Client: The target is a fluoroacetyl-CoA-specific thioesterase-like domain-containing protein from Comamonadaceae.

Target sequence: MSTSEPLLQSGAQVAIDQTVTPGDLASEYAVTSGENYPSVLATPAMLALLERACAQLLQPLLKPDQLSVGAAVEITHTAPTAVGETVRAEARFSHLDGRLYWFDVTVRDAAGLIGQGRHARAIVSQTMVSVRAETRRAAPPVPAPATF

Starting minibinder: DQRIEIEFFDDDGDPRLTVTLEIDDDGYVTKLRIRRADGNTTTFVGDSKDIKDSLRDSLDADDDDDEIKKLLLQFLSPFLSSL

Consultant: The structures and binding effects here are all computed, and would need confirming by experiment.

Client: The binder's Q2, in its first strand, rests on target Q18 and hydrogen-bonds to R52. Does Q to M at position 2 strengthen or weaken the modelled complex?

Consultant: Neither, by prediction, so the starting design stays. M2 lies against target I16 and R52, and nonpolar contact may offset the lost hydrogen bond.

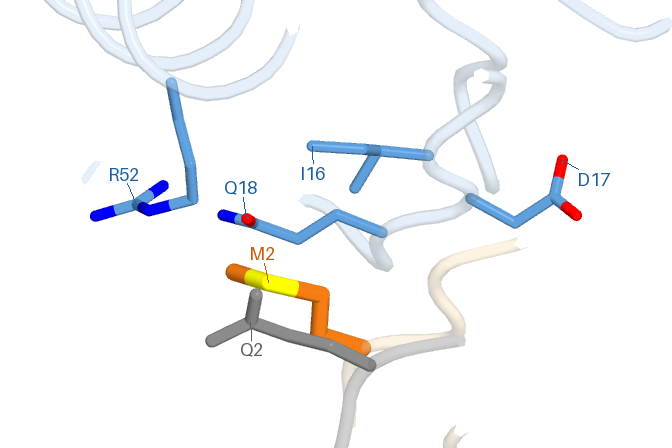
Q to M at position 2 beside target I16, Q18 and R52, with the old side chain gray, the new one orange and target residues blue. Only one of the repeated predictions is pictured each time, with dashes for its possible hydrogen bonds; some don't hold up in repeat predictions, and the text doesn't count them.

Client: Is it predicted to bind better or worse after I to M at position 4, where the binder's strand touches target I16?

Consultant: Expected binding is similar, so the change isn't kept. M4 still meets I16 and also reaches target Q56, suggesting that either hydrophobic side chain serves.

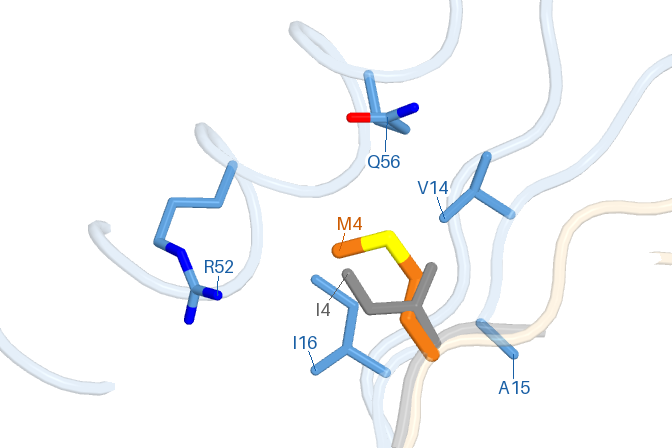
I to M at position 4, near target I16 and Q56.

Client: Should I prioritize F to W at position 8 with F to P at position 9? Binder F8 contacts target L7 and A12, while F9 grazes S10, G11 and Q13.

Consultant: Yes, predicted binding rises, making this the best design so far. W8 only brushes the target, but P9 sits against target G11 and A12, with a backbone hydrogen bond to Q9. Binder I6 gains contact with target L57, and binder L71 with P60, though E5 loses its salt bridge to target R88. The strand's end may fit more closely, but neither change can be credited alone.

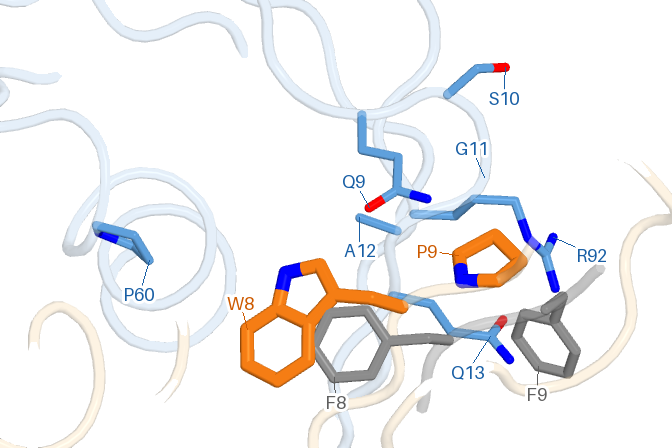
F to W at position 8 and F to P at position 9, near target Q9, G11, A12 and P60.

Client: With W8 and P9 carried forward, binder I6 lies against target V14 and L57. Does I to R at position 6 strengthen or weaken the predicted complex?

Consultant: It weakens the modelled complex. R6 keeps those contacts, reaches target P60 and hydrogen-bonds to the backbone of Q56 and L57, but binder L71 and Q74 lose their hold on P60. A long, charged side chain probably suits this hydrophobic patch poorly and crowds the binder's second helix.

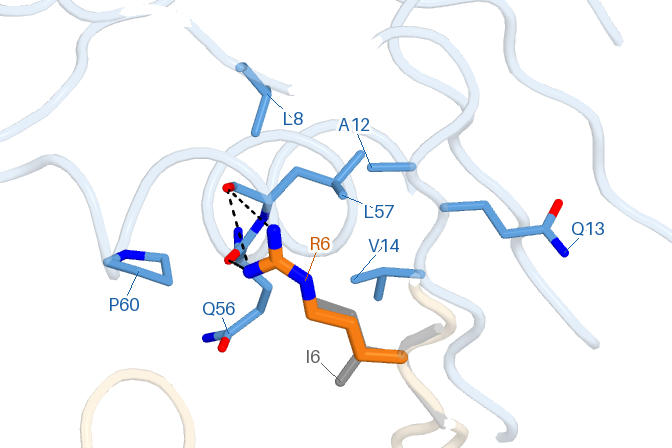
I to R at position 6, near target V14, Q56, L57 and P60.

Client: Is computed binding better or worse after Q to M at position 2 with E to H at position 5? Binder Q2 meets target Q18 and R52, and E5 pairs its backbone with A15.

Consultant: Worse, the predictions say. M2 again touches target I16 and R52, and H5 keeps the backbone pairing. Since M2 was neutral earlier, suspicion falls on removing the negative charge near target R88, though H5 isn't tested alone.

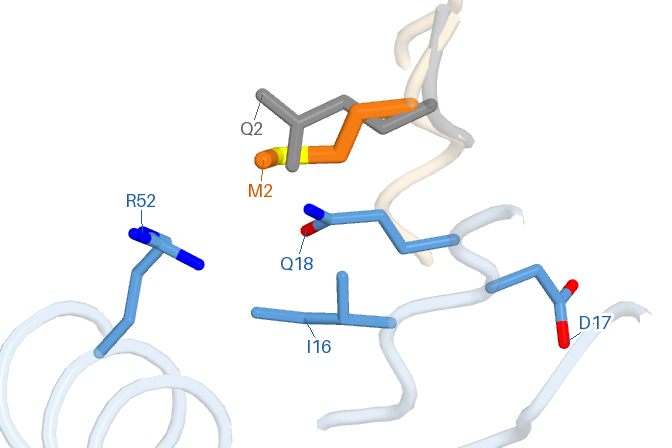
Q to M at position 2, with target I16, Q18 and R52.

Client: Should I prioritize R to F at position 3 with F to Y at position 75? Binder R3 binds target D17 by backbone and salt bridge, and F75, in the second helix, touches Q56 and P60.

Consultant: No, expected binding falls sharply, and the binder can't be placed reliably. Losing the positive charge or adding a hydroxyl at the interface could be responsible, but the two can't be separated.

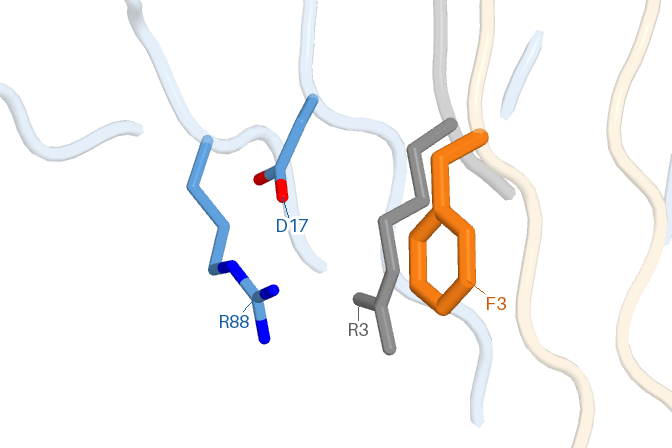
R to F at position 3, near target D17 and R88.

Client: Does I to N at position 4, the binder's contact with target I16, strengthen or weaken the modelled complex?

Consultant: It weakens it greatly in the predictions, leaving no dependable binding arrangement. Since methionine was tolerated, the likely problem is a short, polar side chain facing a hydrophobic one.

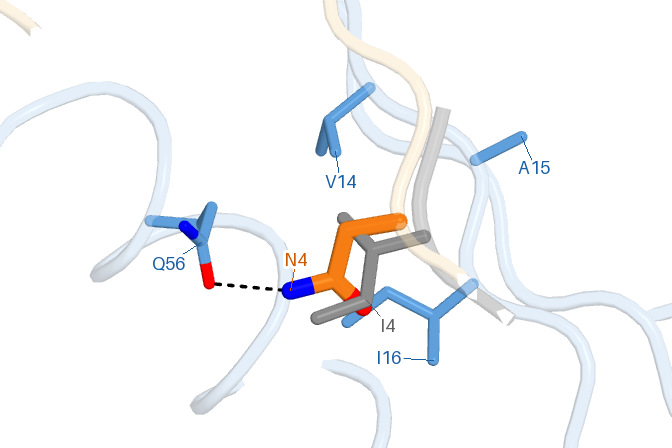
I to N at position 4, near target V14, I16 and Q56.

Client: Is it expected to bind better or worse after P to L at position 9 and F to M at position 75? Binder P9 meets target Q9, G11 and A12, and F75 meets Q56 and P60.

Consultant: Much worse, as modelled. M75 keeps its partners, but the binder shifts and L9 pairs with target Q13. Binder I4 leaves target I16, and I6 leaves L57. Those hydrophobic losses may explain the drop, whichever change causes them.

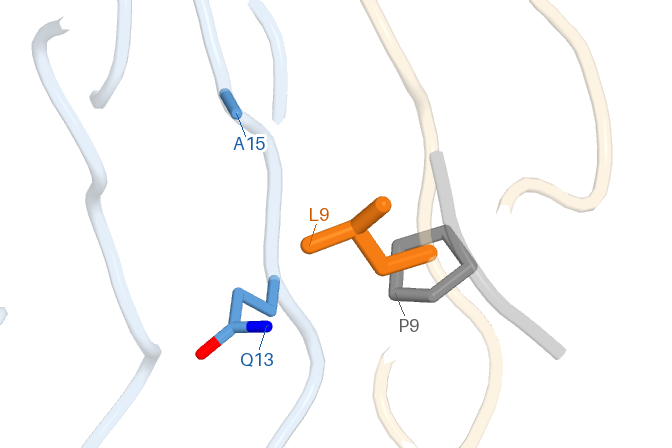
P to L at position 9 near target Q13 and A15, with the old binder overlaid on the new pose.

Client: Should I prioritize Q to N at position 74? This binder helix residue leans on target P60 and hydrogen-bonds to its backbone.

Consultant: There's no particular reason, as predicted binding is about the same, so Q74 stays. The shorter amide makes both interactions too, which probably explains it.

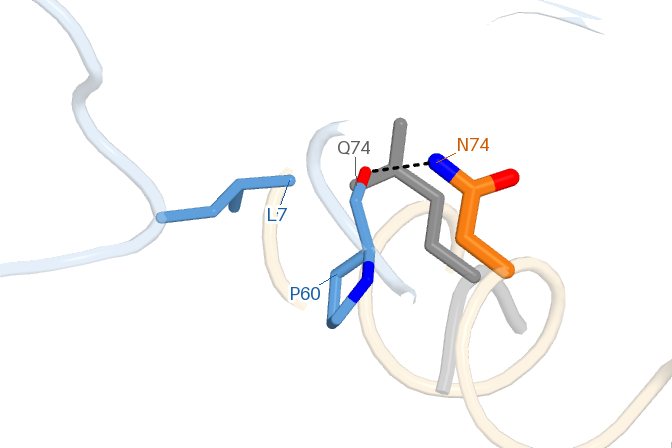
Q to N at position 74, near target L7 and P60.

Client: Does R to N at position 3 strengthen or weaken the computed complex? Binder R3 pairs and forms a salt bridge with target D17, but also sits near the like charge of R88.

Consultant: It is predicted to weaken it greatly. N3 retains only the backbone bond. A positive charge beside D17 seems to outweigh any repulsion from R88, and asparagine also tends to favor strands less.

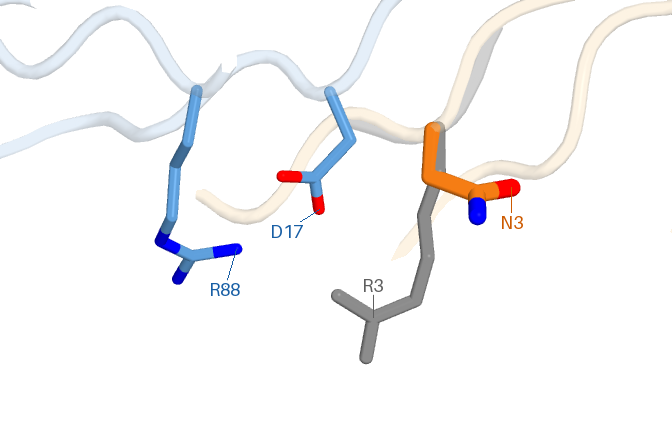
R to N at position 3, with target D17 and R88.

Client: Is modelled binding better or worse after P to S at position 9 with D to E at position 10? Binder P9 sits on target G11 and A12, and D10, in a loop, skims Q9.

Consultant: Far worse, by prediction. S9 only grazes target S10 and G11, E10 finds no lasting partner, and binder L71 leaves target P60. Proline's rigid ring may help seat this end, although the second change clouds that reading.

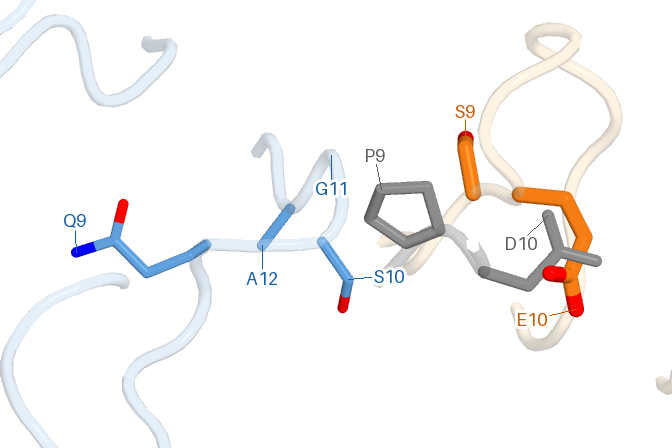
P to S at position 9 and D to E at position 10, beside target Q9, S10, G11 and A12.

Client: Should I prioritize E to K at position 5, where the binder's backbone pairs with target A15?

Consultant: No, computed binding falls, although K5 keeps that pairing. The best design so far has no salt bridge here to lose, but a negative charge near target R88 may still help, which would also fit the histidine result.

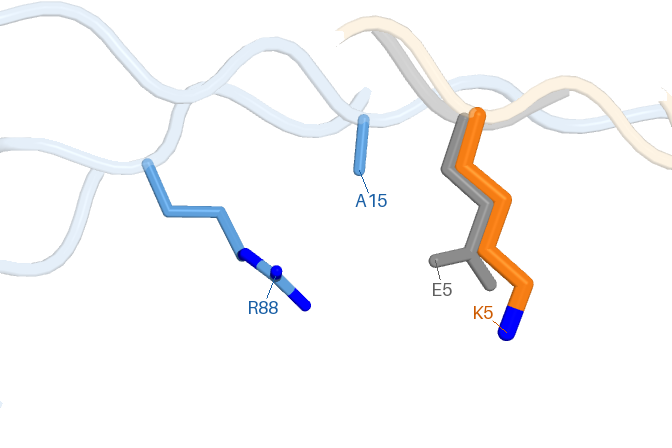
E to K at position 5, near target A15 and R88.

Client: Does Q to W at position 2, replacing the binder's contact with target Q18 and hydrogen bond to R52, strengthen or weaken the predicted complex?

Consultant: It greatly weakens the modelled complex. W2 touches target I16, Q18 and R52 without that hydrogen bond, while binder Q74 loses its own to target P60. Methionine gave up the R52 bond harmlessly, so the ring's bulk is the likelier cause.

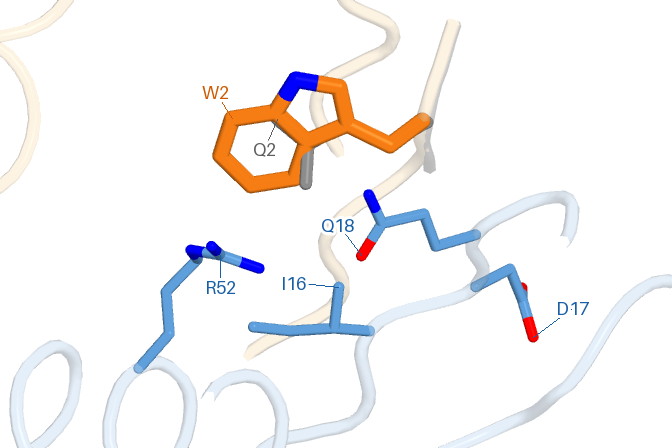
Q to W at position 2, among target I16, Q18 and R52.

Client: Is predicted binding better or worse after D to S at position 1? Binder D1 makes only glancing contact with target Q18 and T19.

Consultant: Neither, it is expected to be similar, so D1 stays. S1 is just as loosely engaged, suggesting that this terminal residue contributes little.

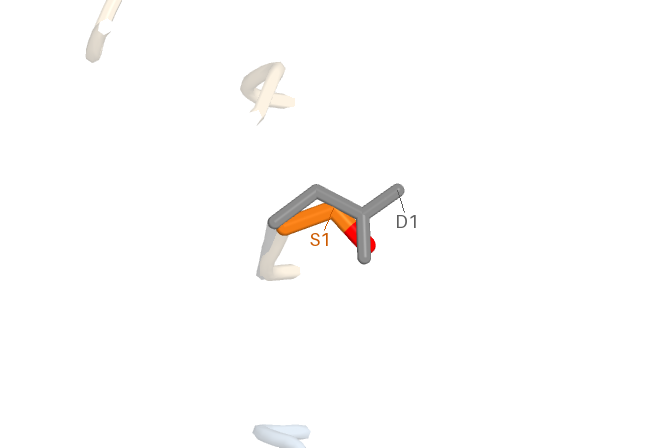
D to S at position 1, with no target residue near enough to draw.

Client: Should I prioritize Q to Y at position 2 with W to M at position 8? Binder Q2 meets target Q18 and R52, while W8 brushes Q9, A12 and P60.

Consultant: No, predicted binding drops. Y2 touches target I16 and Q18 and still hydrogen-bonds to R52, and M8 rests on A12, but binder I6 loses target L57. Either an aromatic ring at position 2 or the loss of tryptophan could be the cause.

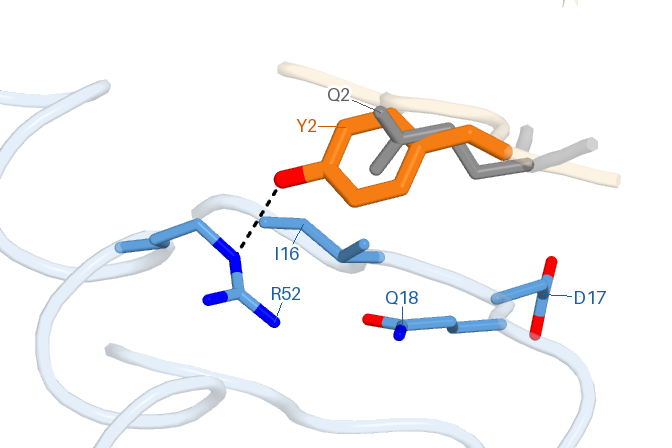
Q to Y at position 2, with target I16, Q18 and R52.

Client: Does Q to E at position 2, again the binder's contact with target Q18 and R52, strengthen or weaken the modelled complex?

Consultant: It strengthens it in the predictions, giving a new best design so far. E2 forms a salt bridge with target R52, hydrogen-bonds to Q18 and lies against I16. Glutamate probably adds a complementary charge without adding bulk.

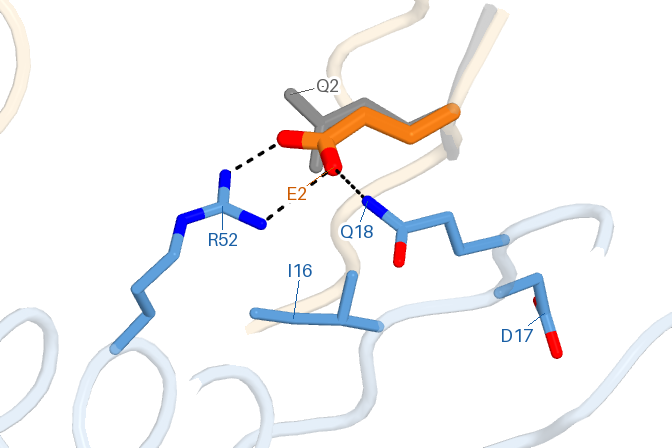
Q to E at position 2, with target I16, Q18 and R52.

Client: Keeping E2, is it predicted to bind better or worse after Q to R at position 74, where the binder touches target P60 and hydrogen-bonds to its backbone?

Consultant: Better, as computed, so this becomes the best design so far. R74 keeps both interactions. Binder K70 and L71 now reach target L7, and F79 regains Q56, though F75 leaves P60. The gain may come from the helix settling differently, since arginine gains no new partner itself.

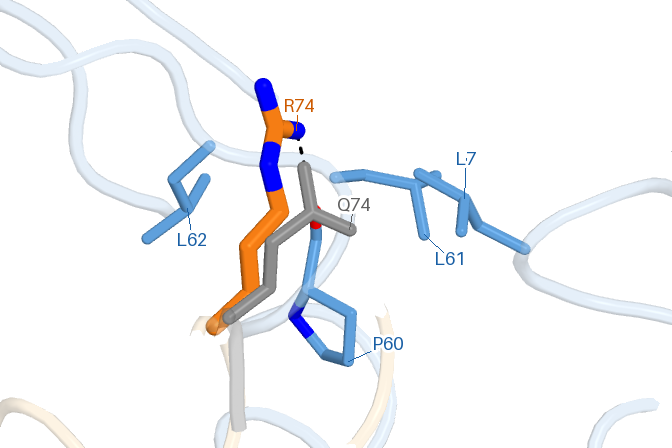
Q to R at position 74, near target L7, P60, L61 and L62.

Client: With R74 carried forward, should I prioritize R to K at position 3, the binder's salt bridge to target D17?

Consultant: There's no particular reason, since expected binding hardly moves, so R3 stays. K3 keeps the backbone bond but not the salt bridge. Set beside asparagine, this suggests that a long, positive side chain matters more than that exact bridge.

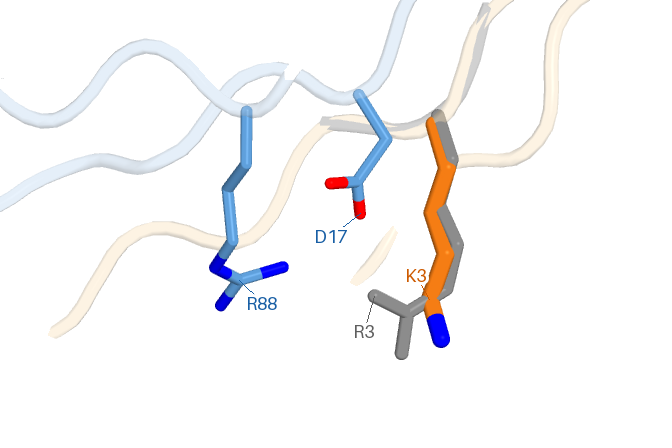
R to K at position 3, with target D17 and R88.

Client: Does E to M at position 2 with I to L at position 6 strengthen or weaken the computed complex? Binder E2 engages target I16, Q18 and R52, and I6 touches V14 and L57.

Consultant: The prediction is a large weakening. M2 touches target I16 and R52 without the salt bridge, and L6 keeps V14 but misses L57. Binder K70 also leaves target L7. Lost charge pairing and a poorer hydrophobic fit may both contribute.

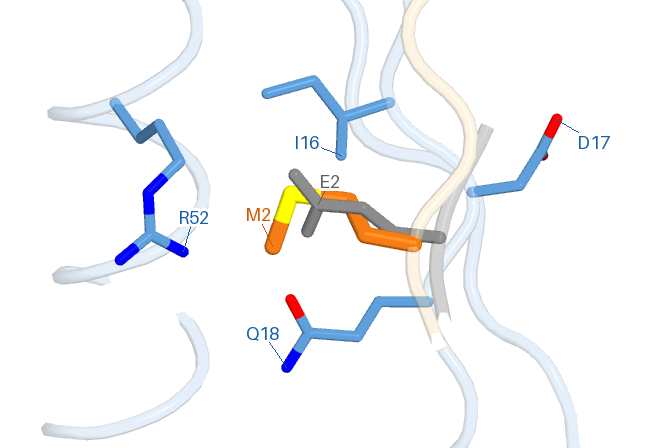
E to M at position 2, beside target I16, Q18 and R52.

Client: Which design is best overall?

Consultant: The one carrying E2, W8, P9 and R74. It is predicted to bind far better than the start, with a confidently modelled interface.

Its sequence is: DERIEIEWPDDDGDPRLTVTLEIDDDGYVTKLRIRRADGNTTTFVGDSKDIKDSLRDSLDADDDDDEIKKLLLRFLSPFLSSL

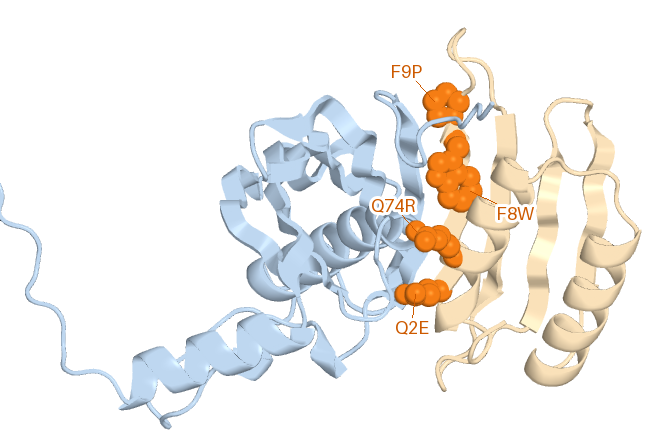
The final complex, with the target pale blue, the binder pale orange and side chains that differ from the start as orange spheres.

Client: What does this target want from a binder?

Consultant: The predictions favor a strand whose positions 3, 5 and 7 pair by backbone with target D17, A15 and Q13. Along it they favor glutamate at 2 for target R52, arginine or lysine at 3 beside D17, and glutamate at 5 near R88. Hydrophobic side chains carry the middle: isoleucine or methionine at 4 against target I16, and isoleucine at 6 against V14 and L57. W8 and P9 are supported as a pair.

On the binder's helix, they favor arginine at 74 on target P60, with K70 and L71 against target L7, and F75, P78 and F79 along Q56 and Q59. They argue against tryptophan at 2, asparagine at 3 or 4, lysine at 5 and arginine at 6, and for caution with paired changes that replace P9 or F75.